# Nanobody design against a DUF433 protein from Thermoleophilia

The target is a DUF433 domain-containing protein from Thermoleophilia, and the sequence shown may be one domain of it. The site is mostly helical, with a few loop residues, and mixes charged, polar and hydrophobic side chains.

Target sequence: MGRASRTFSARFAGDVVERLEARTDNKSALAERYVDEGMRMDDHPGITFRDGPAGRRAALAVGPDVWEVVSVLKSGEDSGAAAITGTAEYLQLDASQVRAAVGYYAVFQDEIDNWISRNRQEAEAAEAAWRREQALLS

Starting nanobody: QVQLQESGGGLVQPGGSLRLSCAASGTTLRMSRLGWYRQAPGKERELVASIYLPKDKKYAESVEGRFTISRDNVKNTLYLQMNSLKPEDTAMYYCRDFNSGSWGQGTQVTVSS

Computed backbone of the complex, before any changes:
């Protein structure tokens, strides 16, 4: 399931605590997210995190989501350096941005693969729903 | 708000070619699932072709081998290259962004001698 939680205690400046409290009713969850994401961003320069209708996900600081970059890379014919440059050209990115997404994927494969799988399933469901609508209206 | 605008339709003889364009504004199309549909008078609107990832293209059986869907992410534009046109290809052609559910207003293609 998930990993068991452990208690962590820290003393923050009062104004930091006040700003955290103003943002959320669940300080522990938000603080954990900030710390985890902060460490991930330090480890993976060029990666940030964004909210969206489907949830919070890793993204290029300037550019698409990591799962989008990886999807394009996996769909291409090339491997190695050619896969990087082909993906960059397709998405209008620098090669360094694609490498950043690949580096993040190498550490967080399950997270990104789940995003890719979910997107494919949602597309299939939307197409099926449209076909049912067309059948009804015919 | 996503807005889609088709262009490139017209009158063409059987065996001719046309290239349809669909320009998007209000969004970036680069990861959108996109499609071309058509509707002839008195007929149902039907999917002609769709594209998602570079290798993920699908075609209606009636147009496979003759039509090619593509996208230009720099121009934020979807294309449909239509070759070997037949009178039965006569229809109003629409582009669709599946992610937003938006439709364009359509462009008329008429194949007639």
């Amino acid at each position: 399931m998930g990993r068991a939680s452990r208690t962590f205690s820290a003393r923050f400046a009062g104004d930091v605590v006040e700003r955290l409290e103003a943002r959320t009713d669940n300080k522990s969850a938000l603080a954990e997210r900030y710390v985890d994401e902060g460490m991930r961003m330090d480890d993976h320069p060029g990666i940030t995190f964004r909210d969206g209708p489907a949830g919070r996900r890793a993204a290029l600081a300037v550019g698409p989501d990591v799962w989008e970059v990886v999807s394009v890379l996996k769909s291409g014919e090339d491997s190695g350096a050619a896969a990087i440059t082909g993906t960059a050209e397709y998405l209008q990115l620098d090669a360094s941005q694609v490498r950043a997404a690949v580096g993040y994927y190498a550490v967080f494969q399950d997270e990104i693969d789940n995003w890719i799988s979910r997107n494919r399933q949602e597309a299939e469901a939307a197409e099926a729903a449209w076909r049912r609508e067309q059948a009804l209206l015919s | 708000q996503v807005q889609l605008q088709e262009s490139g339709g017209g009158l063409v003889q059987p065996g001719g070619s046309l290239r349809l364009s669909c320009a998007a504004s209000g969004t970036t199309l680069r990861m959108s699932r996109l499609g071309w549909y058509r509707q002839a008078p008195g007929k149902e609107r039907e999917l002609v072709a769709s594209i998602y990832l570079p290798k993920d293209k699908k075609y209606a059986e009636s147009v496979e081998g003759r039509f090619t869907i593509s996208r230009d992410n720099v121009k934020n534009t979807l294309y449909l290259q239509m070759n070997s046109l037949k009178p039965e290809d006569t229809a109003m052609y629409y582009c669709r962004d599946f992610n937003s559910g938006s439709w364009g207003q359509g462009t008329q293609v008429t194949v007639s001698s």

All structures and binding effects described here are computed predictions, and none has been measured. Numbering is sequential along each chain and follows no antibody scheme.

In the starting model, the nanobody's CDR1 lies against target Glu68, Val72, Leu91, Asn119 and Ala123. CDR2 meets target Asn119, Tyr90 and the surface around Ser75, while CDR3 and the framework reach target Trp130. Each round is compared with the parent sequence, meaning the best design so far, and all substitutions are in the binder.

## Round 1: Arg30Asn + Lys55His

Arg30Asn + Lys55His is predicted to impair binding. In the parent, Arg30 in CDR1 hydrogen-bonds to the backbone of target Leu91, and Lys55 in CDR2 rests against target Ser75 and Glu77. The shorter replacements may not reach these partners, but the variant cannot be placed reliably enough to tell. Neither is kept.

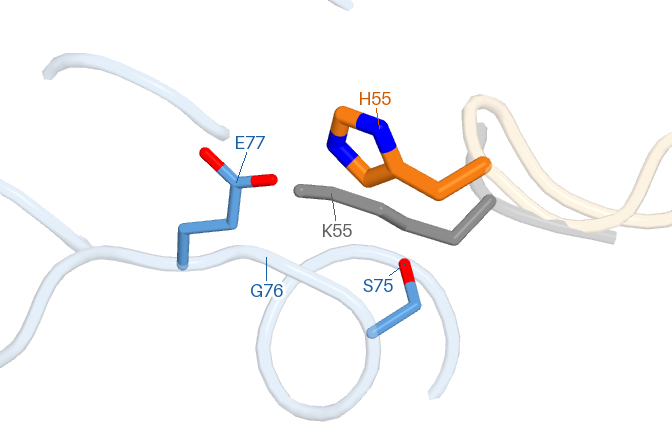
Lys55His near target Ser75 and Glu77, with the old side chain gray, the new one orange and target residues blue. Throughout, dashed lines are the polar contacts of just the one model drawn; only those that persist from model to model count as bonds in the text.

## Round 2: Tyr52Leu

Tyr52Leu is expected to reduce affinity and is dropped. Tyr52 in CDR2 forms a hydrogen bond with target Asn119. Leucine has neither a hydroxyl nor an aromatic ring, so one or both probably matter here, although the variant's binding geometry is uncertain.

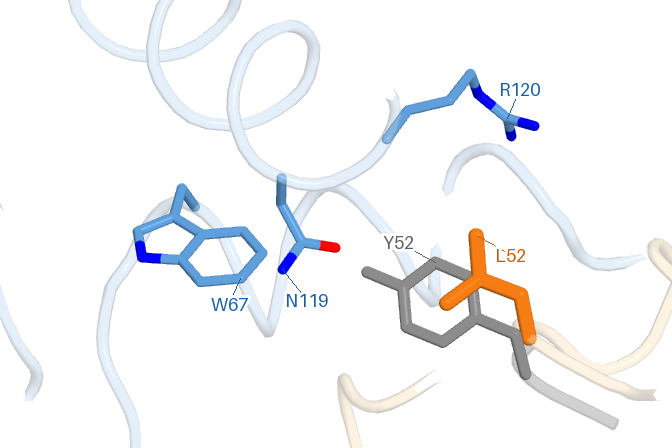
Tyr52Leu with target Trp67, Asn119 and Arg120.

## Round 3: Arg30Lys + Arg33Gln + Lys58Gln

Arg30Lys + Arg33Gln + Lys58Gln is predicted to be neutral, so the parent sequence stays. Lys30 loses the bond to the target Leu91 backbone. Also in CDR1, Gln33 still touches target Ala123 but lacks arginine's hydrogen bond to Asn119. Position 58 in CDR2 has no consistent partner before or after.

Gains elsewhere may offset the losses: the binder's Met31 backbone bonds to target Asn119, framework Tyr37 bonds to target Glu127, and framework Arg45 meets target Trp130.

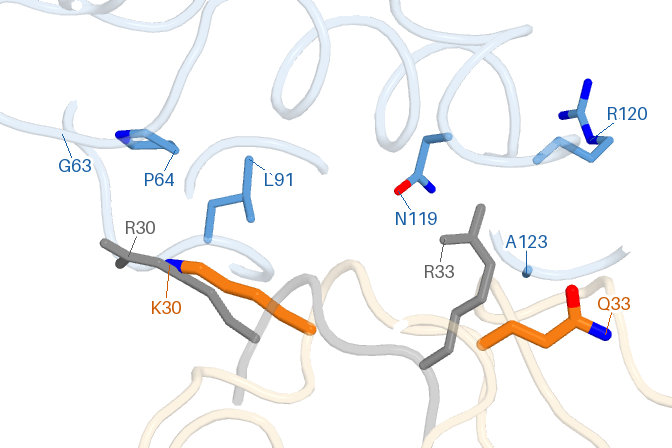
Arg30Lys and Arg33Gln with target Leu91, Asn119 and Ala123.

## Round 4: Arg33Val + Leu53Val

Predicted affinity is essentially unchanged by Arg33Val + Leu53Val, and the pair is not adopted. Valine cannot reproduce the side-chain hydrogen bonding of Arg33, whose partner is target Asn119. It also shortens Leu53, which lies against target Ser71 and Ser75 from CDR2. Neither original side chain seems essential, though the modelled complex is too uncertain to show what the valines do.

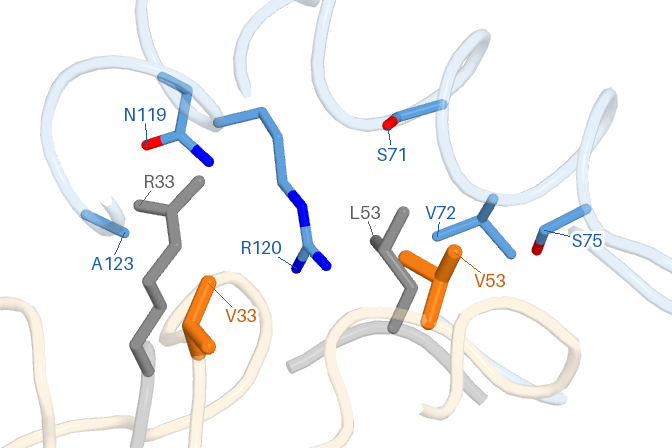
Leu53Val and Arg33Val with target Ser71, Ser75, Asn119 and Ala123.

## Round 5: Lys55Asn + Asp56Glu

Lys55Asn + Asp56Glu is expected to enhance affinity. Asn55 gives up lysine's contact with target Glu77, but stays against Ser75 and hydrogen-bonds to its backbone. Next along CDR2, Asp56 has no lasting contact, whereas Glu56 forms a salt bridge with target Arg120. The extra methylene plausibly brings the carboxylate within reach.

In the framework, Tyr37, Arg45 and Asn73 gain contacts with target Glu127, Trp130 and Tyr90, respectively. The effects of the two substitutions cannot be separated, and both enter the parent sequence.

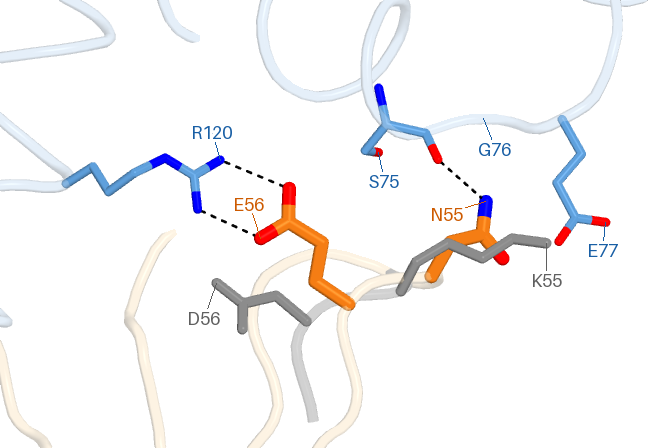
Lys55Asn and Asp56Glu with target Ser75, Glu77 and Arg120.

## Round 6: Thr28Ser + Arg33Leu + Asn99Leu

With Thr28Ser + Arg33Leu + Asn99Leu, the nanobody is predicted to bind more tightly. In the current parent, Arg33 touches target Ala123 but sits near the like-charged Arg120. Leu33 removes that likely repulsion and lies against target Ala123 and Glu127. In CDR3, Leu99 keeps asparagine's contact with target Ala123 and extends to Glu122. Position 28 in CDR1 remains without a stable partner.

An alanine leaves an accessible nonpolar patch on a helix, which may suit the leucines. Binder Tyr52 also gains a bond to the target Arg120 backbone, and binder Phe98 meets target Ala126. Against this, binder Tyr37 and Arg96 lose polar links to target Glu127, and binder Arg45 leaves target Trp130. All three substitutions are carried forward.

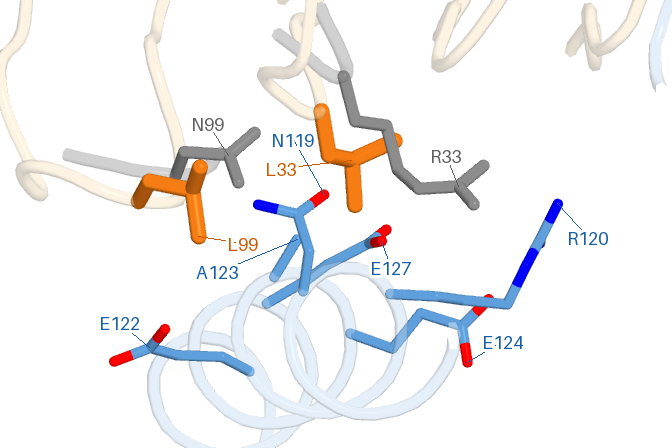
Arg33Leu and Asn99Leu with target Arg120, Glu122, Ala123 and Glu127.

## Round 7: Tyr52Arg + Arg96Trp

Tyr52Arg + Arg96Trp is predicted to be strongly deleterious and is discarded. Tyr52 bonds to target Asn119 and the Arg120 backbone while resting against Arg120, and Arg96 in CDR3 lies against target Trp130. Arginine at 52 could bring like charges together, and tryptophan at 96 may be too bulky. Without a dependable model of the variant complex, both ideas remain conjecture.

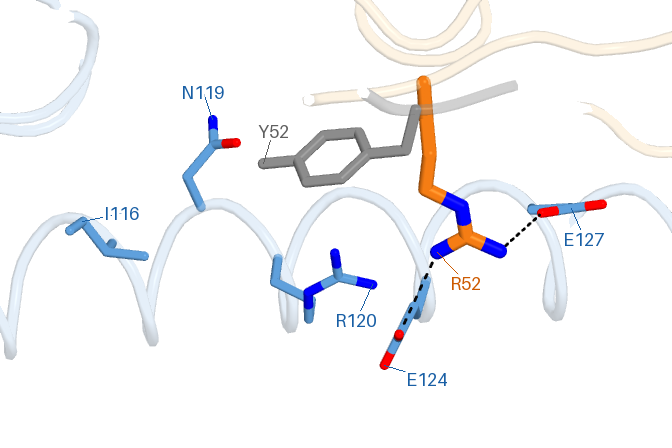
Tyr52Arg with target Ile116, Asn119 and Arg120.

## Round 8: Arg30Ile + Leu53Gly

Arg30Ile + Leu53Gly is predicted to improve binding. In this parent Arg30 forms a salt bridge with target Glu68. Ile30 instead nestles among target Pro64, Glu68 and Leu91, a largely nonpolar patch that plausibly suits a branched hydrocarbon. Gly53 loses leucine's contact with target Ser75, but may let CDR2 settle more easily.

Binder Met31 gains contact with target Ser71 and a backbone hydrogen bond to Asn119, and binder Tyr37 bonds to target Trp130. Both substitutions are kept, with their separate contributions unknown.

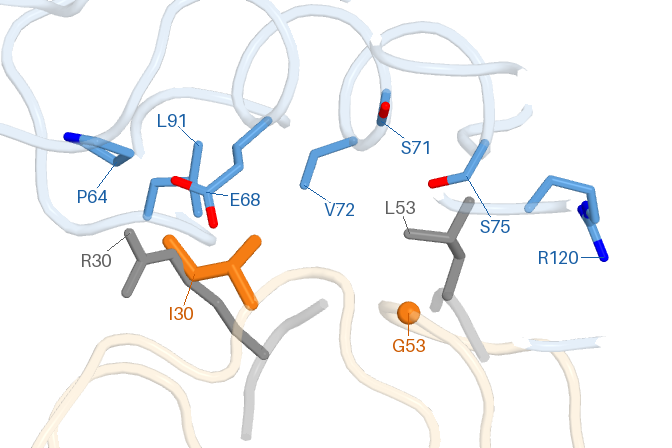
Arg30Ile and Leu53Gly with target Pro64, Glu68, Ser75 and Leu91.

## Round 9: Tyr52Trp + Pro54Ser

Predicted affinity decreases sharply with Tyr52Trp + Pro54Ser. In the parent, Tyr52 engages target Asn119, Arg120 and Ala123, and Pro54 in CDR2 sits against target Val72, Ser75 and Tyr90. The variant docks differently, with Trp52 on target Gly63 and Pro64, and Ser54 only grazing target Arg50, Asp51, Arg57 and Asp65. This suggests that the original pair helps set the nanobody's orientation. The parent sequence is retained.

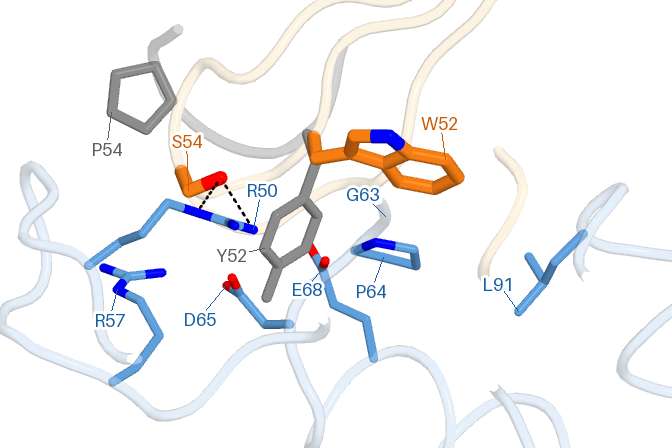
Tyr52Trp and Pro54Ser with target Arg50, Gly63, Pro64 and Asp65, the parent superimposed on the variant's pose.

## Round 10: Ser28Asn + Ile30Val + Tyr52Phe

Ser28Asn + Ile30Val + Tyr52Phe is expected to reduce affinity greatly and is rejected. Asn28 loses serine's faint contact with target Glu68. Val30 still reaches target Leu91, but no longer Pro64 or Glu68. Phe52 preserves the ring contacts with target Arg120 and Ala123, yet loses the hydrogen bonds to Asn119 and the Arg120 backbone. The missing hydroxyl and the smaller residue at 30 are both plausible causes.

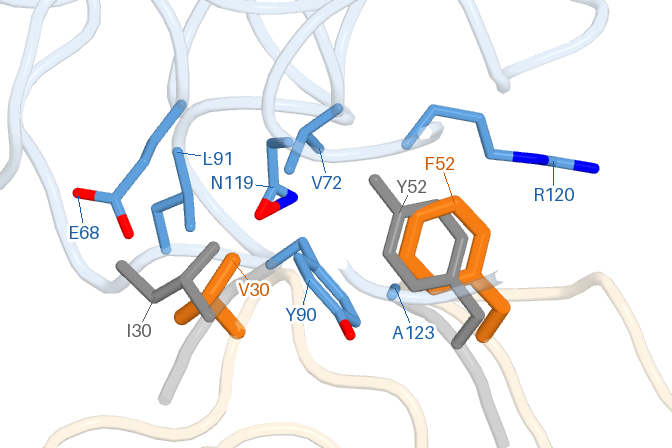
Tyr52Phe and Ile30Val with target Glu68, Leu91, Asn119 and Arg120.

## Round 11: Leu33Tyr + Glu56Asp

The Leu33Tyr + Glu56Asp variant is predicted to bind more weakly and is set aside. Tyr33 keeps leucine's contacts with target Ala123 and Glu127 and adds a hydrogen bond to Glu127, while Asp56 retains the salt bridge to target Arg120. Aspartate can therefore reach in this background, and the direct contacts do not explain the result. The cost may be indirect, since binder Phe98 loses its hold on target Ala126 and Glu127.

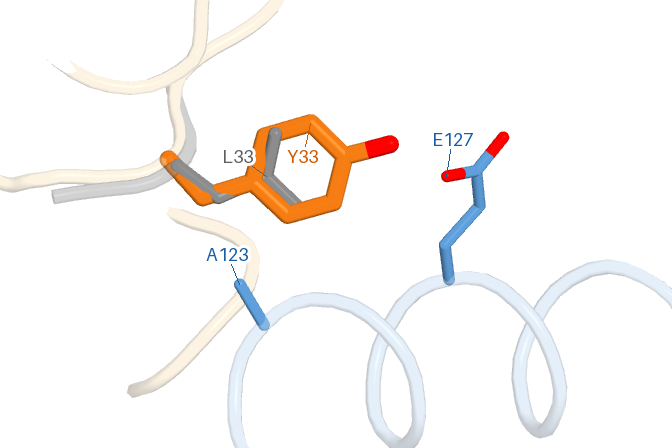
Leu33Tyr with target Ala123 and Glu127.

## Round 12: Pro54Leu

Pro54Leu is predicted to impair binding severely, so proline stays. Leucine still meets target Ser75 and Tyr90, but loses Val72. Hydrophobicity alone appears insufficient: proline's compact ring may fit this surface more closely, and its restricted backbone may hold CDR2 in shape.

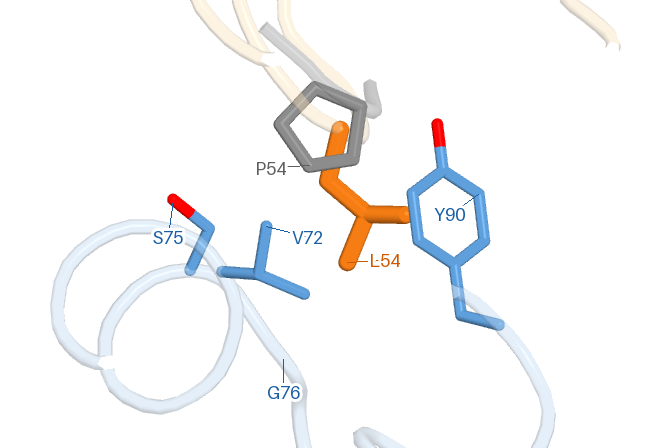
Pro54Leu with target Val72, Ser75 and Tyr90.

## Round 13: Phe98Val

Predicted affinity increases with Phe98Val, which joins the parent sequence. Both side chains at this CDR3 position touch target Ala126 and Glu127. In the framework, Glu44 gains contact with target Ser138, and Tyr37 loses its hydrogen bond to target Trp130. The smaller valine may sit more comfortably against the helix, though the contacts offer no clear explanation.

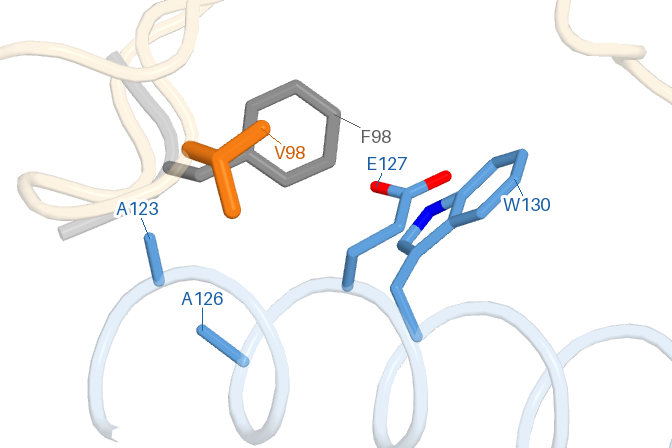
Phe98Val with target Ala126, Glu127 and Trp130.

## Round 14: Ser28Arg + Leu33Ile

Ser28Arg + Leu33Ile is predicted to be highly deleterious, and neither substitution is kept. Ser28 now hydrogen-bonds to target Glu68, and Arg28 replaces that bond with a salt bridge. Ile33 touches target Ala123, as leucine does.

The losses lie elsewhere. Binder Tyr52 parts from the target Arg120 backbone and Ala123, and binder Glu44 from target Ser138. Either the long arginine or isoleucine's branch near the backbone may shift the nanobody enough to outweigh the new charge pair.

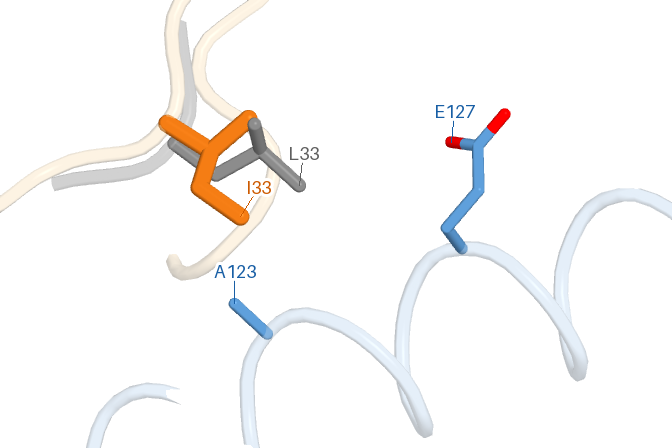
Leu33Ile with target Ala123 and Glu127.

## Round 15: Ile30Val + Glu56Asn

Ile30Val + Glu56Asn is expected to reduce affinity substantially and is not carried forward. Val30 keeps target Glu68 and Leu91 but again misses Pro64. Uncharged Asn56 cannot form the salt bridge and only brushes target Arg120. The binder's Met31 backbone also loses its bond to target Asn119. Looser packing and the lost charge may both contribute.

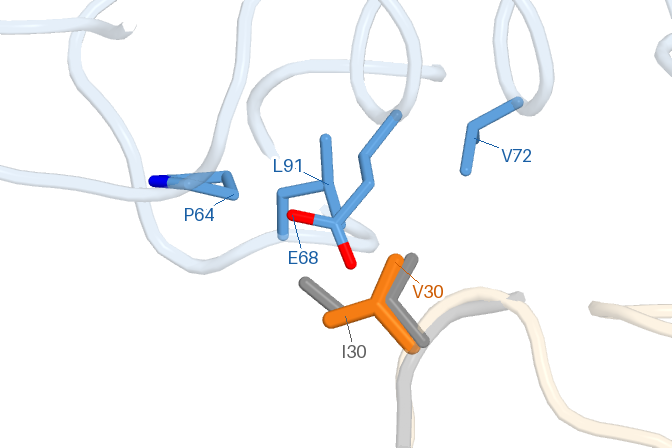
Ile30Val with target Pro64, Glu68 and Leu91.

## Round 16: Pro54Glu + Asn55Leu

With Pro54Glu + Asn55Leu, the nanobody is predicted to bind far more weakly, and the parent stands. Glutamate puts a charge where proline meets target Val72, Ser75 and Tyr90. Leucine removes the amide of Asn55, which bonds to the target Ser75 backbone. Either could be costly, but the variant has no trustworthy placement from which to read new contacts.

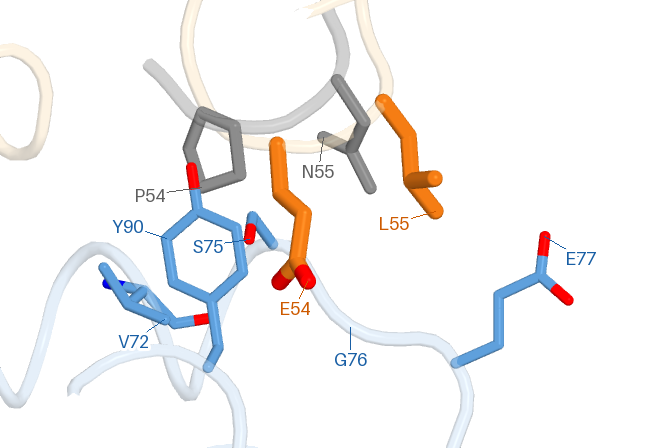
Pro54Glu and Asn55Leu, overlaid on the parent's pose, with target Val72, Ser75 and Tyr90.

## Round 17: Met31Leu + Arg96Lys

Predicted affinity decreases steeply with Met31Leu + Arg96Lys, which is dropped. In CDR1, Leu31 keeps target Trp67 and Glu68 but loses Ser71 and the backbone bond to Asn119. Arg96 pairs with target Glu127 and lies against Trp130, whereas Lys96 merely skims that tryptophan. Methionine's flexible chain and arginine's flat guanidinium may each offer a fit that a similar residue cannot.

Binder Ile30, Tyr52 and Val98 also lose contacts. Binder Leu47 reaches target Trp130, and binder Lys58 pairs with target Glu127 while approaching the like-charged Arg131.

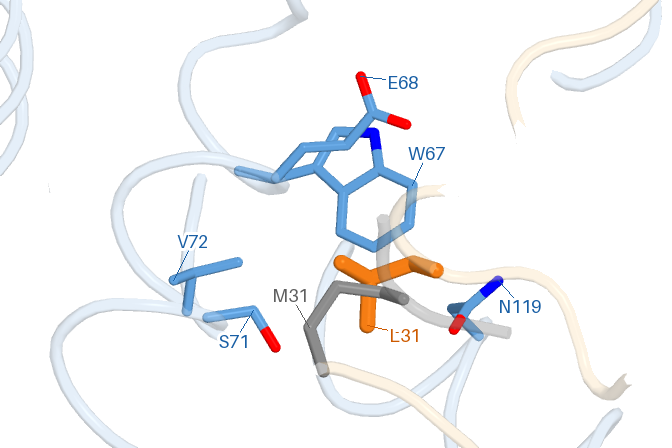
Met31Leu with target Trp67, Glu68, Ser71 and Asn119.

## Round 18: Pro54Glu

Pro54Glu is predicted to impair binding greatly and is rejected. The variant's position on the target is unresolved, but a flexible, charged side chain is probably a poor replacement for proline against target Val72, Ser75 and Tyr90. This substitution is enough for a large predicted loss without Asn55Leu.

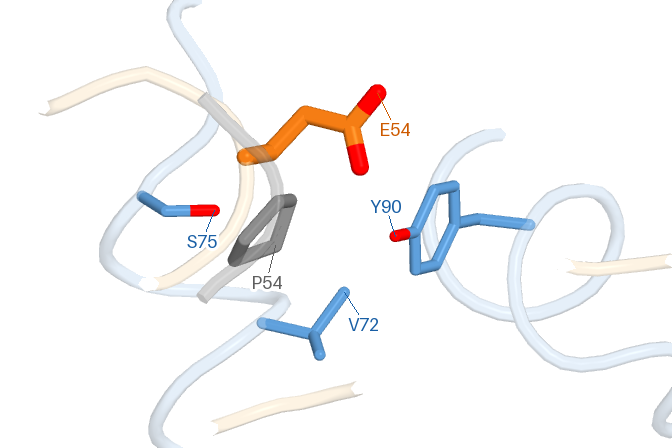
Pro54Glu, overlaid on the parent's pose, with target Val72, Ser75 and Tyr90.

## The final design

The best design is the one from round 13, carrying Thr28Ser + Arg30Ile + Arg33Leu + Leu53Gly + Lys55Asn + Asp56Glu + Phe98Val + Asn99Leu. It is predicted to bind far more tightly than the starting nanobody, and its interface is modelled with confidence.

Final sequence: QVQLQESGGGLVQPGGSLRLSCAASGTSLIMSLLGWYRQAPGKERELVASIYGPNEKKYAESVEGRFTISRDNVKNTLYLQMNSLKPEDTAMYYCRDVLSGSWGQGTQVTVSS

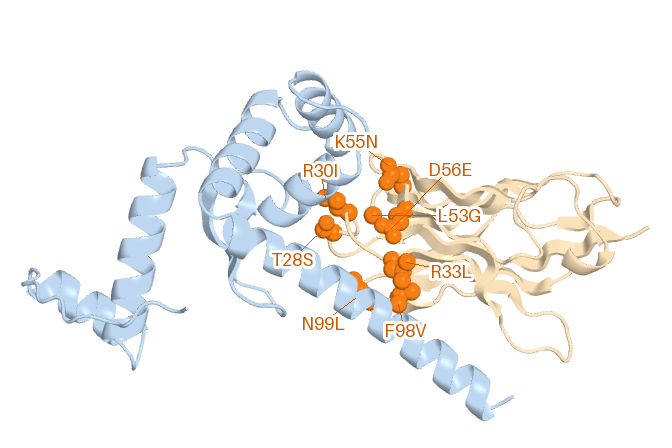
The whole final complex, with the target pale blue, the binder pale orange and side chains that differ from the start as orange spheres.

## What this target wants from a binder

The predictions most clearly favor Tyr52 and Pro54 in CDR2, each supported by single substitutions. Tyrosine supplies a ring and hydrogen bonds at target Asn119 and Arg120, and proline fits against target Val72, Ser75 and Tyr90. On evidence from combined substitutions, this loop also does well with glycine at 53, asparagine at 55 for the target Ser75 backbone, and glutamate at 56 for target Arg120.

In CDR1 and CDR3, the models favor aliphatic side chains of particular shapes: Ile30 against target Pro64 and Leu91, Met31 against target Trp67 and Ser71, Leu33 and Leu99 around target Ala123, and Val98 against target Ala126. Only the benefit of Val98 is isolated. Binder Ser28 adds a hydrogen bond to target Glu68, and binder Arg96 links target Glu127 and Trp130. Framework Tyr37, Arg45 and Trp103 also surround that tryptophan, and framework Asn73 and Glu44 bond to the target backbone, though none of these framework positions is varied.

The predictions argue against replacing Tyr52 or Pro54 and, more tentatively, against positive charge near target Arg120 or aromatic bulk at binder positions 33 and 98. Conservative substitutions need care too, since variants containing Ile30Val, Leu33Ile or Met31Leu + Arg96Lys all show large predicted losses. An added hydrogen bond or salt bridge appears to count for little when the surrounding contacts are disturbed.